The site on ParE, a plasmid stabilization system protein from Aminicella lysinilytica, mixes oil with charge. A strand and neighboring helices present nonpolar side chains among lysines, arginines and acidic residues. A binder has to cover the nonpolar surface without leaving a buried charge short of a partner.

The target sequence is: MGKCSISFASPAKDDIMQIRTYISNVLKNKKAARDTIDIIERAVMSLSEMPERGRKVLDEDIDAQGIRFIIAGNFVIFFRIDAESIIIIRILHNKRNWRELLQGDSKQVKE

The starting binder, a 120-residue nanobody, is: DVQLVESGGGLVQAGGSLGLSCAASGTLGLFYTMGWYRQAPGKQREMVATSTFGGSINYADSAKGRFTISRDNAKNTVYLQMNSLKPEDTAVYYCNYKSNRRYDGGGDYWGQGTQVTVSS

This is the structural model for those sequences.
Amino acid sequence: MGKCSISFASPAKDDIMQIRTYISNVLKNKKAARDTIDIIERAVMSLSEMPERGRKVLDEDIDAQGIRFIIAGNFVIFFRIDAESIIIIRILHNKRNWRELLQGDSKQVKE
Amino acid sequence: DVQLVESGGGLVQAGGSLGLSCAASGTLGLFYTMGWYRQAPGKQREMVATSTFGGSINYADSAKGRFTISRDNAKNTVYLQMNSLKPEDTAVYYCNYKSNRRYDGGGDYWGQGTQVTVSS
Repeated sequence: MGKCSISFASPAKDDIMQIRTYISNVLKNKKAARDTIDIIERAVMSLSEMPERGRKVLDEDIDAQGIRFIIAGNFVIFFRIDAESIIIIRILHNKRNWRELLQGDSKQVKE
Repeated sequence: DVQLVESGGGLVQAGGSLGLSCAASGTLGLFYTMGWYRQAPGKQREMVATSTFGGSINYADSAKGRFTISRDNAKNTVYLQMNSLKPEDTAVYYCNYKSNRRYDGGGDYWGQGTQVTVSS
């Protein structure tokens, strides 16, 4: 069974570093930081087997870019499928204004 | 294609301290584990300390309480502070990078090693 490769856009790398740092250093909870990172990594790795299970974003500009998402605990993982690769675009808390963040990033990526 | 460069080895008297560093470069992933292994003459290479991206740290029994691994994710660099060194710590110390092969930078990569010699 073939599996897709996984790469991370720079904003996604920044997102997860901020998540880890915030929980570990600001909230002073290293165990929760490790647990959260584990949940996110497992969700990301699950895409390698069946990336089409991600849901489409119901926003015309975002959908036109092929952006899909899956849920990982309190976080939403946004990604694209590019041939045999999965590109993780953002990893954002589900209560943030992710539509605004994705539209800003999408305009920057288009340029 | 990950490259690892160790530094900080040398000769030190028993009871002394040394700090090792290892910088990773090339096509690096995100979810990778870095660590230090060592190999004394005539012995098998053994784990000394590892640090996952999420912050999980593991030490060999021989290192606990004396060695501290730390990691600077921004510089893709891992450090090993070795205190209270003993002659039996004498070995070549190797930096290691491990990541799932599905990720960018996936694989198992090793540095060339740095010699640590602890005299009595």

Both chains are numbered sequentially, without an antibody numbering scheme. All structures here are predicted, and every change in binding is a model's assessment of those interfaces, with nothing measured.

At the start, the binder's L30 and F31 in CDR1 and F53 in CDR2 lie against the target's F8, I16 and their neighbors. CDR3 runs alongside the target's strand at I6 and reaches M45. Each mutant is built on the incumbent, the best design so far, and compared with it.

## Mutant 1: F53R and G54L

Together, F53R and G54L in CDR2 are computed to be strongly unfavorable. In the incumbent, F53 rests on the target's I16, M17, R20 and I37, and its backbone hydrogen bonds to R20, while G54 only grazes the surface. The mutant cannot be placed reliably. Putting a positive charge on a largely nonpolar patch beside the target's R20 is a plausible cause, though the added bulk at 54 may contribute.

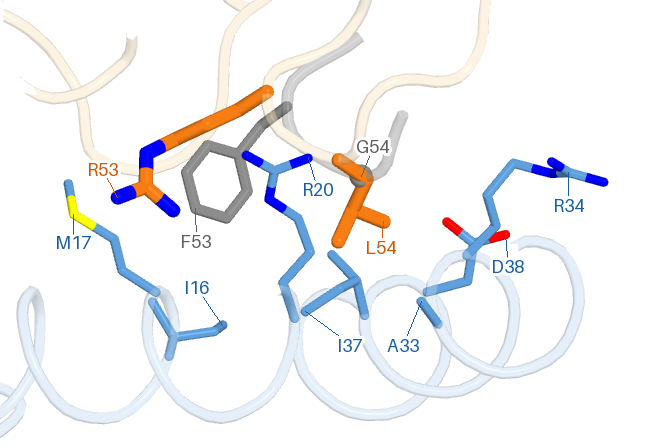
F53R and G54L, laid onto the earlier design's pose near the target's I16, M17, R20 and I37, with old side chains gray, new ones orange and target residues blue. The close-ups each come from a single predicted structure, whose polar contacts are dashed; the text counts only contacts that most of the models share.

## Mutant 2: Y103H

Y103H, in CDR3, is computed to be unfavorable. The tyrosine covers the target's I6, F8 and M45 and hydrogen bonds to E41. Histidine keeps I6 and M45 but loses both F8 and the hydrogen bond, presumably because the smaller ring cannot span the same distance.

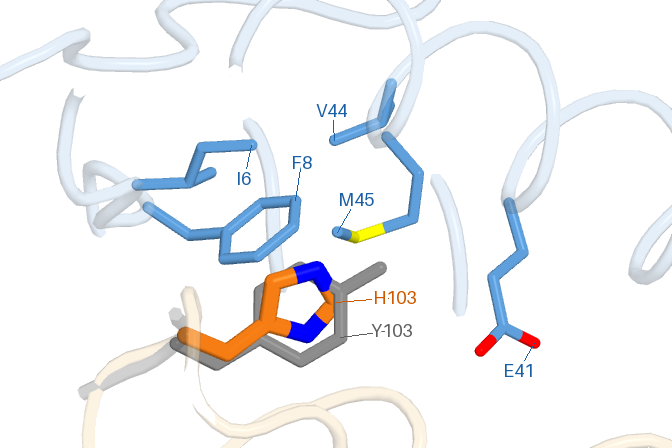
Y103H beside the target's I6, F8, E41 and M45.

## Mutant 3: L30I

For L30I in CDR1, the computed effect is favorable. Leucine touches the target's F8 and I16, and isoleucine keeps both while adding M17. The two side chains are the same size, so the gain probably comes from shape, with the branch moved closer to the backbone. This mutant becomes the incumbent.

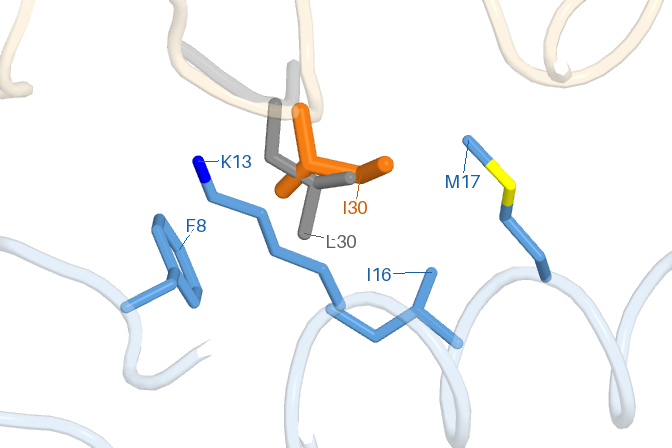
L30I beside the target's F8, K13, I16 and M17.

## Mutant 4: K98S

K98S is computed to be essentially neutral. Neither lysine nor serine at this CDR3 position makes a lasting contact with the target, which fits the lack of an effect. The incumbent keeps K98.

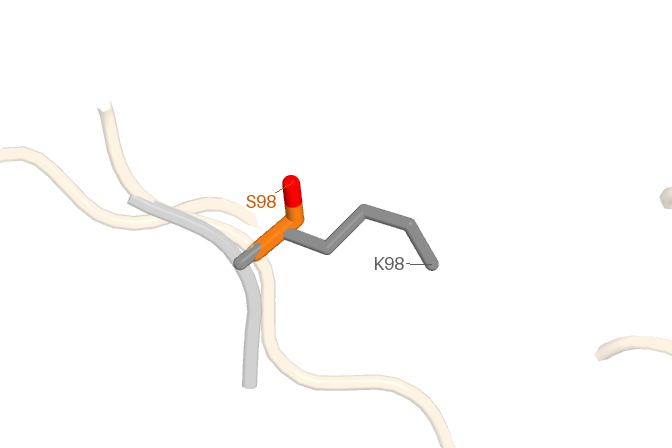
K98S, with no target residue close enough to be drawn.

## Mutant 5: F31Q

The CDR1 mutation F31Q comes out as strongly unfavorable in the computation. F31 bridges the target's F8, I16, I37 and E41, touching the strand and the helices at once. With glutamine there, no dependable binding mode emerges. As this is the only mutation, it shows how much the predicted complex relies on F31, probably because a flexible amide cannot replace a broad nonpolar ring.

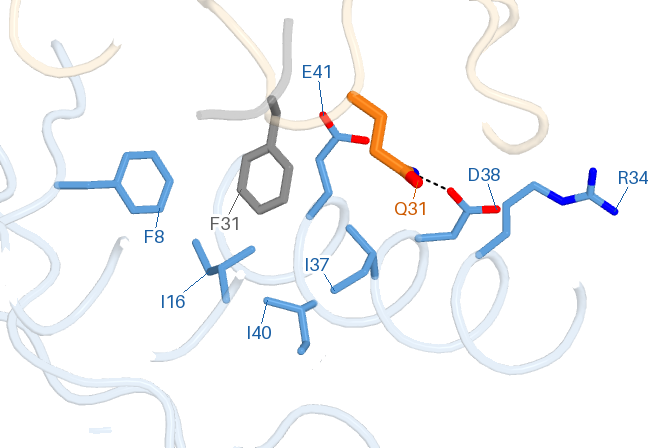
F31Q among the target's F8, I16, I37 and E41.

## Mutant 6: I30F

I30F is computed to be highly unfavorable. The phenylalanine retains isoleucine's contacts with the target's F8, I16 and M17 and also reaches K13, so the contacts alone do not explain the loss. The rigid ring may fit poorly in a space that accommodates a branched aliphatic side chain.

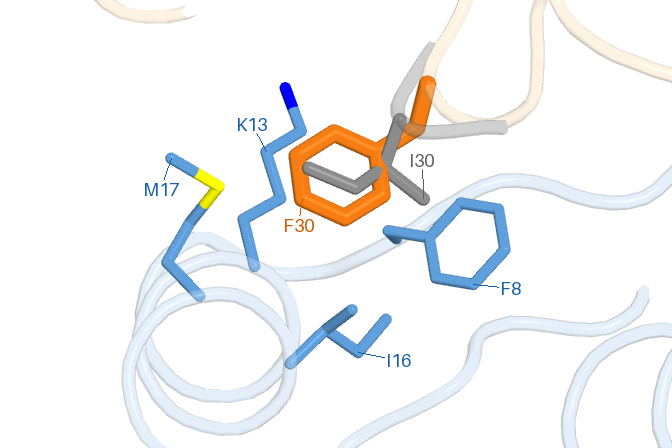
I30F beside the target's F8, K13, I16 and M17.

## Mutant 7: F53Y and G54R

Pairing F53Y with G54R is computed to be unfavorable. Where glycine barely meets the target, R54 forms a salt bridge with its D38. Y53, however, keeps only I37 of the target residues that phenylalanine packs against, giving up I16, M17 and R20, although its backbone does hydrogen bond to R20. The lost packing may outweigh the new charge pair, but the two mutations cannot be judged separately.

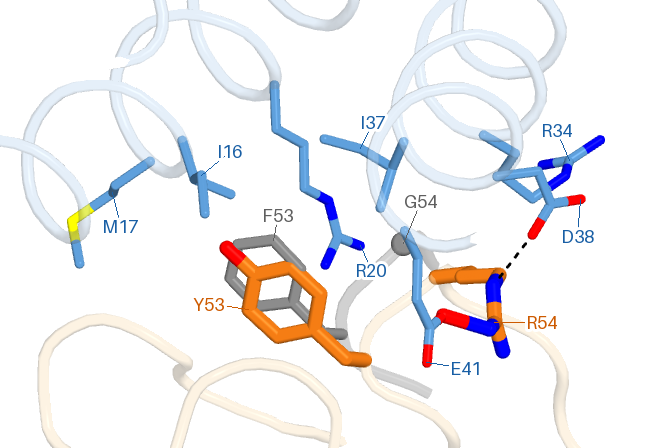
F53Y and G54R near the target's I16, M17, R20, I37 and D38.

## Mutant 8: F31S and D104T

The computation finds F31S with D104T strongly unfavorable. In the incumbent, D104 in CDR3 pairs its backbone with that of the target's I6 and lies against S7, while F31 covers the nonpolar patch. The mutant has no trustworthy placement. Given F31Q, removing the ring could be enough to explain this, so little is learned about threonine at 104.

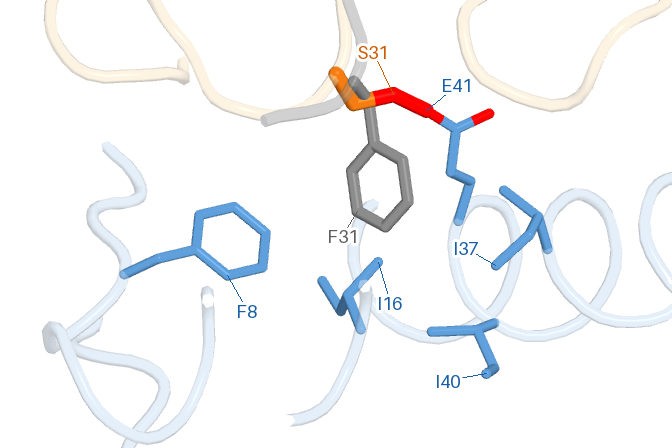
F31S near the target's F8, I16, I37 and E41.

## Mutant 9: G55E and Y103M

G55E and Y103M are jointly computed to be unfavorable by a wide margin. G55, in CDR2, only brushes the target's R34, whereas E55 makes a salt bridge with R20. M103 touches the target's F8, I16 and E41, with a backbone hydrogen bond to E41, but abandons the tyrosine's contacts with I6 and M45.

The whole binder shifts. Its I30, F31 and R101 pick up the target's K13, R20 and I37, respectively, while F31 leaves F8 and E41, and F53 leaves I16. The new contacts apparently do not repay the disruption of the aromatic packing.

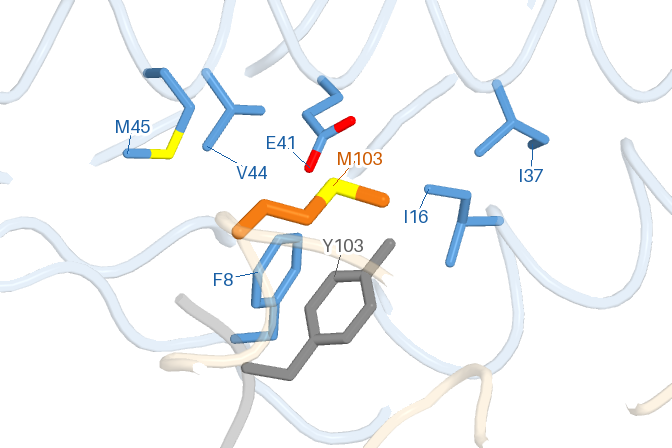
Y103M, with the old binder laid onto the new pose, near the target's F8, I16, E41 and M45.

## Mutant 10: G54N and D104R

The combination of G54N and D104R is computed to be favorable. N54 turns glycine's glancing approach into packing against the target's R34 and I37, and adds a hydrogen bond to D38. R104 makes the same contacts as the aspartate, including the backbone pairing with the target's I6, which needs no particular side chain. The visible gain is at 54, but the charge reversal at 104 may matter too. Both mutations pass into the incumbent.

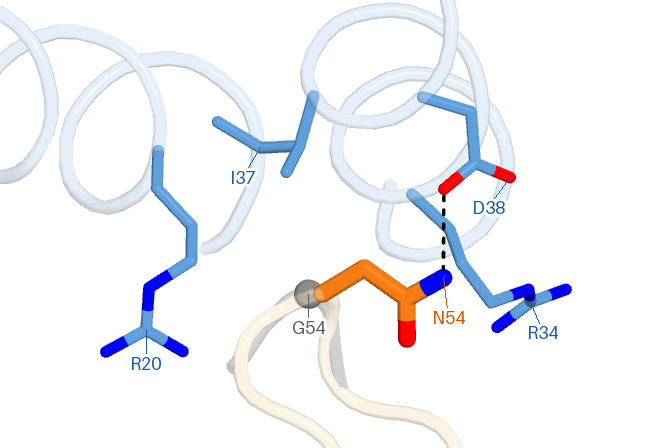
G54N beside the target's R20, R34, I37 and D38.

## Mutant 11: L28I and S99A

With L28I in CDR1 and S99A in CDR3, the computed change is favorable. Residue 28 hydrogen bonds through its backbone to the target's K13 before and after, and residue 99 has no persistent target contact in either form. The binder's R102 even loses a contact with the target's S48. Nothing in these contacts explains the improvement, though a subtle effect on loop shape is possible. Both mutations are carried forward.

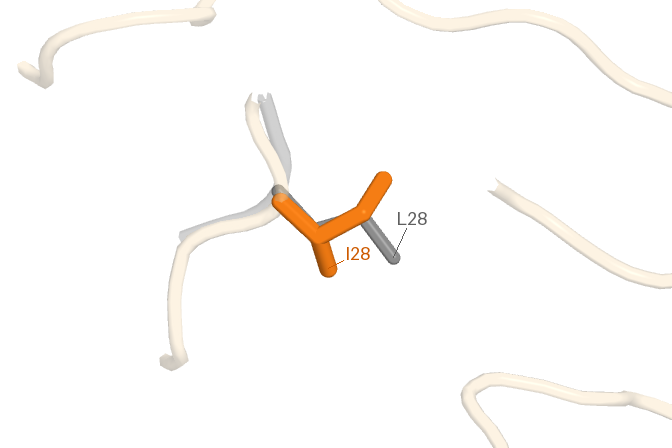
L28I, with no target residue close enough to be drawn.

## Mutant 12: T52S

T52S makes no appreciable computed difference. Although it sits next to the binder's F53 in CDR2, neither threonine nor serine consistently touches the target, and the lost methyl group seems dispensable. T52 stays.

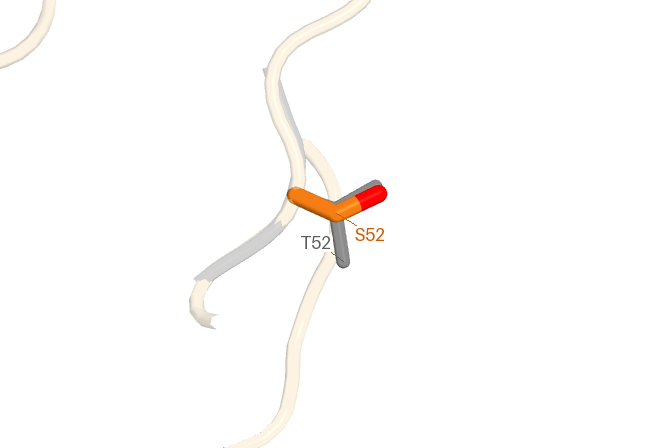
T52S, with no target residue close enough to be drawn.

## Mutant 13: F31D and F53N

Introducing F31D and F53N is computed to be severely unfavorable. The two phenylalanines share the target's I16 and I37, and without them the model cannot settle on a complex. Both replacements are small and polar, and the aspartate would also bring a negative charge near the target's E41. Given F31Q, the change at 31 could suffice on its own.

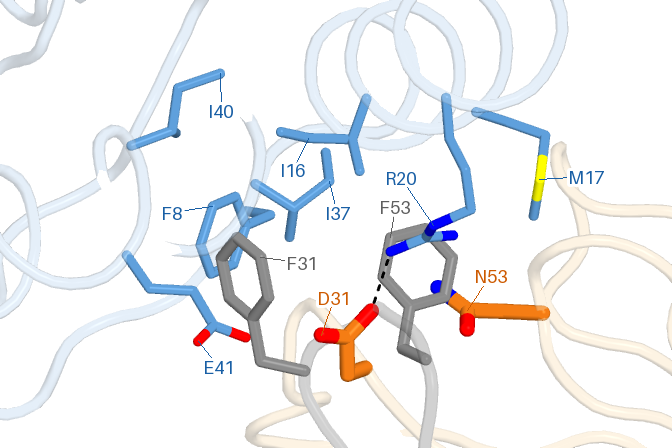
F31D and F53N near the target's F8, I16, M17, R20, I37 and E41.

## Mutant 14: F31M and N54Y

A large unfavorable change is computed for F31M with N54Y. Methionine holds on to the target's I16 and E41 but loses F8 and I37. Y54 keeps only the target's R34, forfeiting I37 and the hydrogen bond to D38. Either loss could matter, and the thinner packing at 31 suggests that a nonpolar chain does not reproduce the coverage of a flat ring.

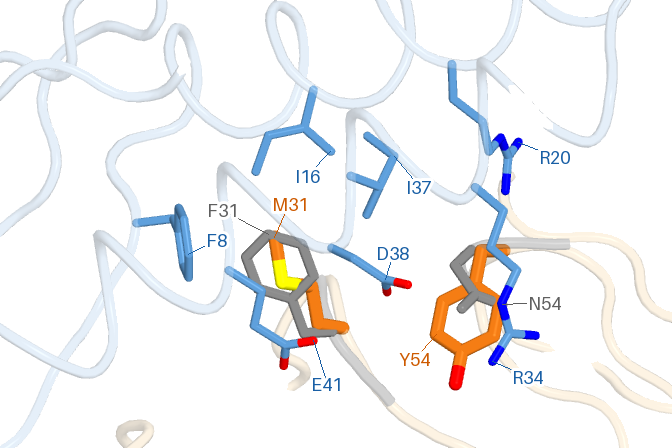
F31M and N54Y near the target's F8, I16, R34, I37, D38 and E41.

## Mutant 15: N54R and Y103G

N54R together with Y103G is computed to be very unfavorable. The mutations remove the asparagine that bonds to the target's D38 and the tyrosine that spans its I6, F8, E41 and M45, and no reliable complex is predicted. Arginine at 54 is compatible with a bound pose in mutant 7, so suspicion falls mainly on the missing tyrosine, although this pair does not isolate it.

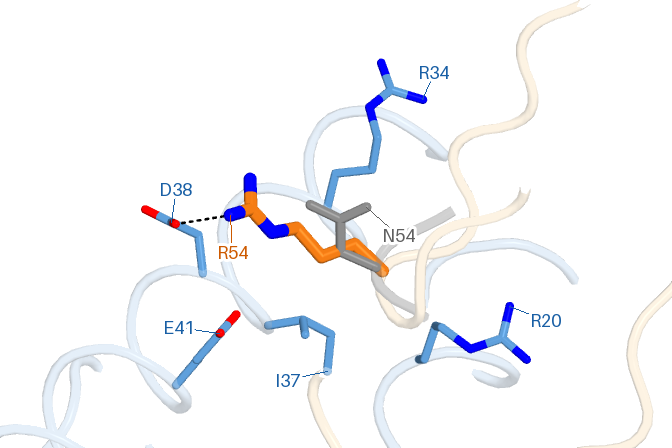
N54R near the target's R20, R34, I37 and D38.

## Mutant 16: I30V and G55K

The computed effect of I30V with G55K is unfavorable. In the incumbent, I30 touches the target's F8, K13, I16 and M17, and the shorter valine loses M17. K55 places a positive charge near the target's R20, where glycine has none. The binder's N54 gains a hydrogen bond to the backbone of the target's R34, but F31 loses I37 and F53 loses its backbone bond to R20. Reduced packing and charge repulsion are both plausible causes.

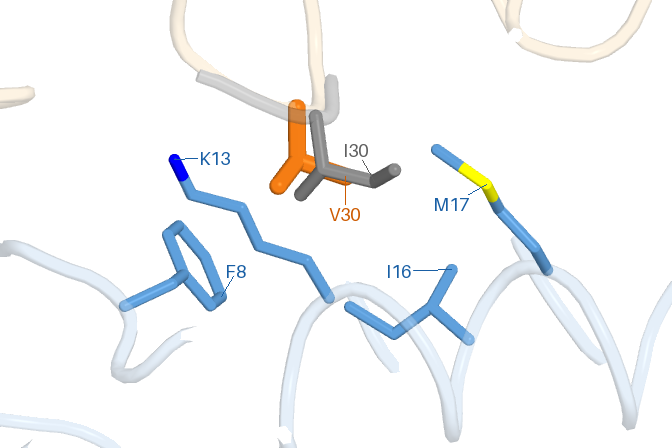
I30V beside the target's F8, K13, I16 and M17.

## The final design

The best design overall is mutant 11, which carries L28I, L30I, G54N, S99A and D104R. Relative to the start, it is computed to be strongly favorable, and its interface is predicted with confidence.

Its sequence is: DVQLVESGGGLVQAGGSLGLSCAASGTIGIFYTMGWYRQAPGKQREMVATSTFNGSINYADSAKGRFTISRDNAKNTVYLQMNSLKPEDTAVYYCNYKANRRYRGGGDYWGQGTQVTVSS

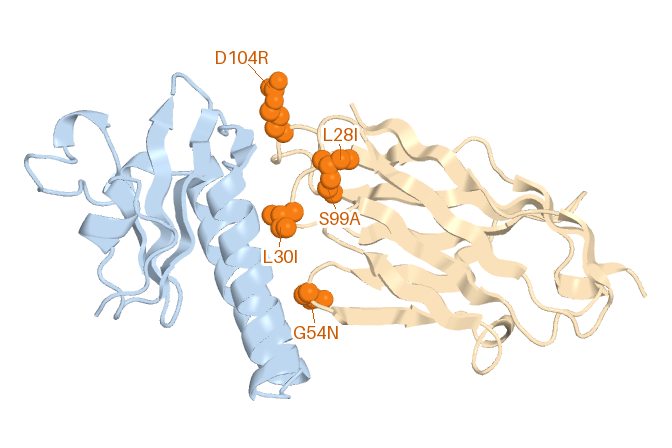
The final complex, with the target pale blue, the binder pale orange and the side chains that differ from the start shown as orange spheres.

## What this target wants

The predictions favor a nonpolar core over the target's F8, I16, M17 and I37, supplied by the binder's I30, F31 and F53. Position 30 does best with isoleucine, which reaches M17 without the bulk of a ring. Phenylalanine is preferred at 31 and probably at 53, though 53 is never changed alone. Tyrosine suits 103, where it covers the target's I6, F8 and M45 and hydrogen bonds to E41.

Around that core, the favored design uses a compact amide at 54 to engage the target's D38. The backbones of its R102 and R104 pair with the target's I6, and R102 forms a salt bridge with E49. I28 and A99 belong to the best design for reasons the contacts leave open, while positions 52 and 98 tolerate serine.

The predictions argue against polar or smaller replacements for the three aromatic residues, a ring at 30 and, more tentatively, a positive charge near the target's R20. The mutants that gain a salt bridge at the edge while giving up core packing both come out unfavorable, so the modelled priority is to keep the nonpolar surface covered and add polar contacts around it.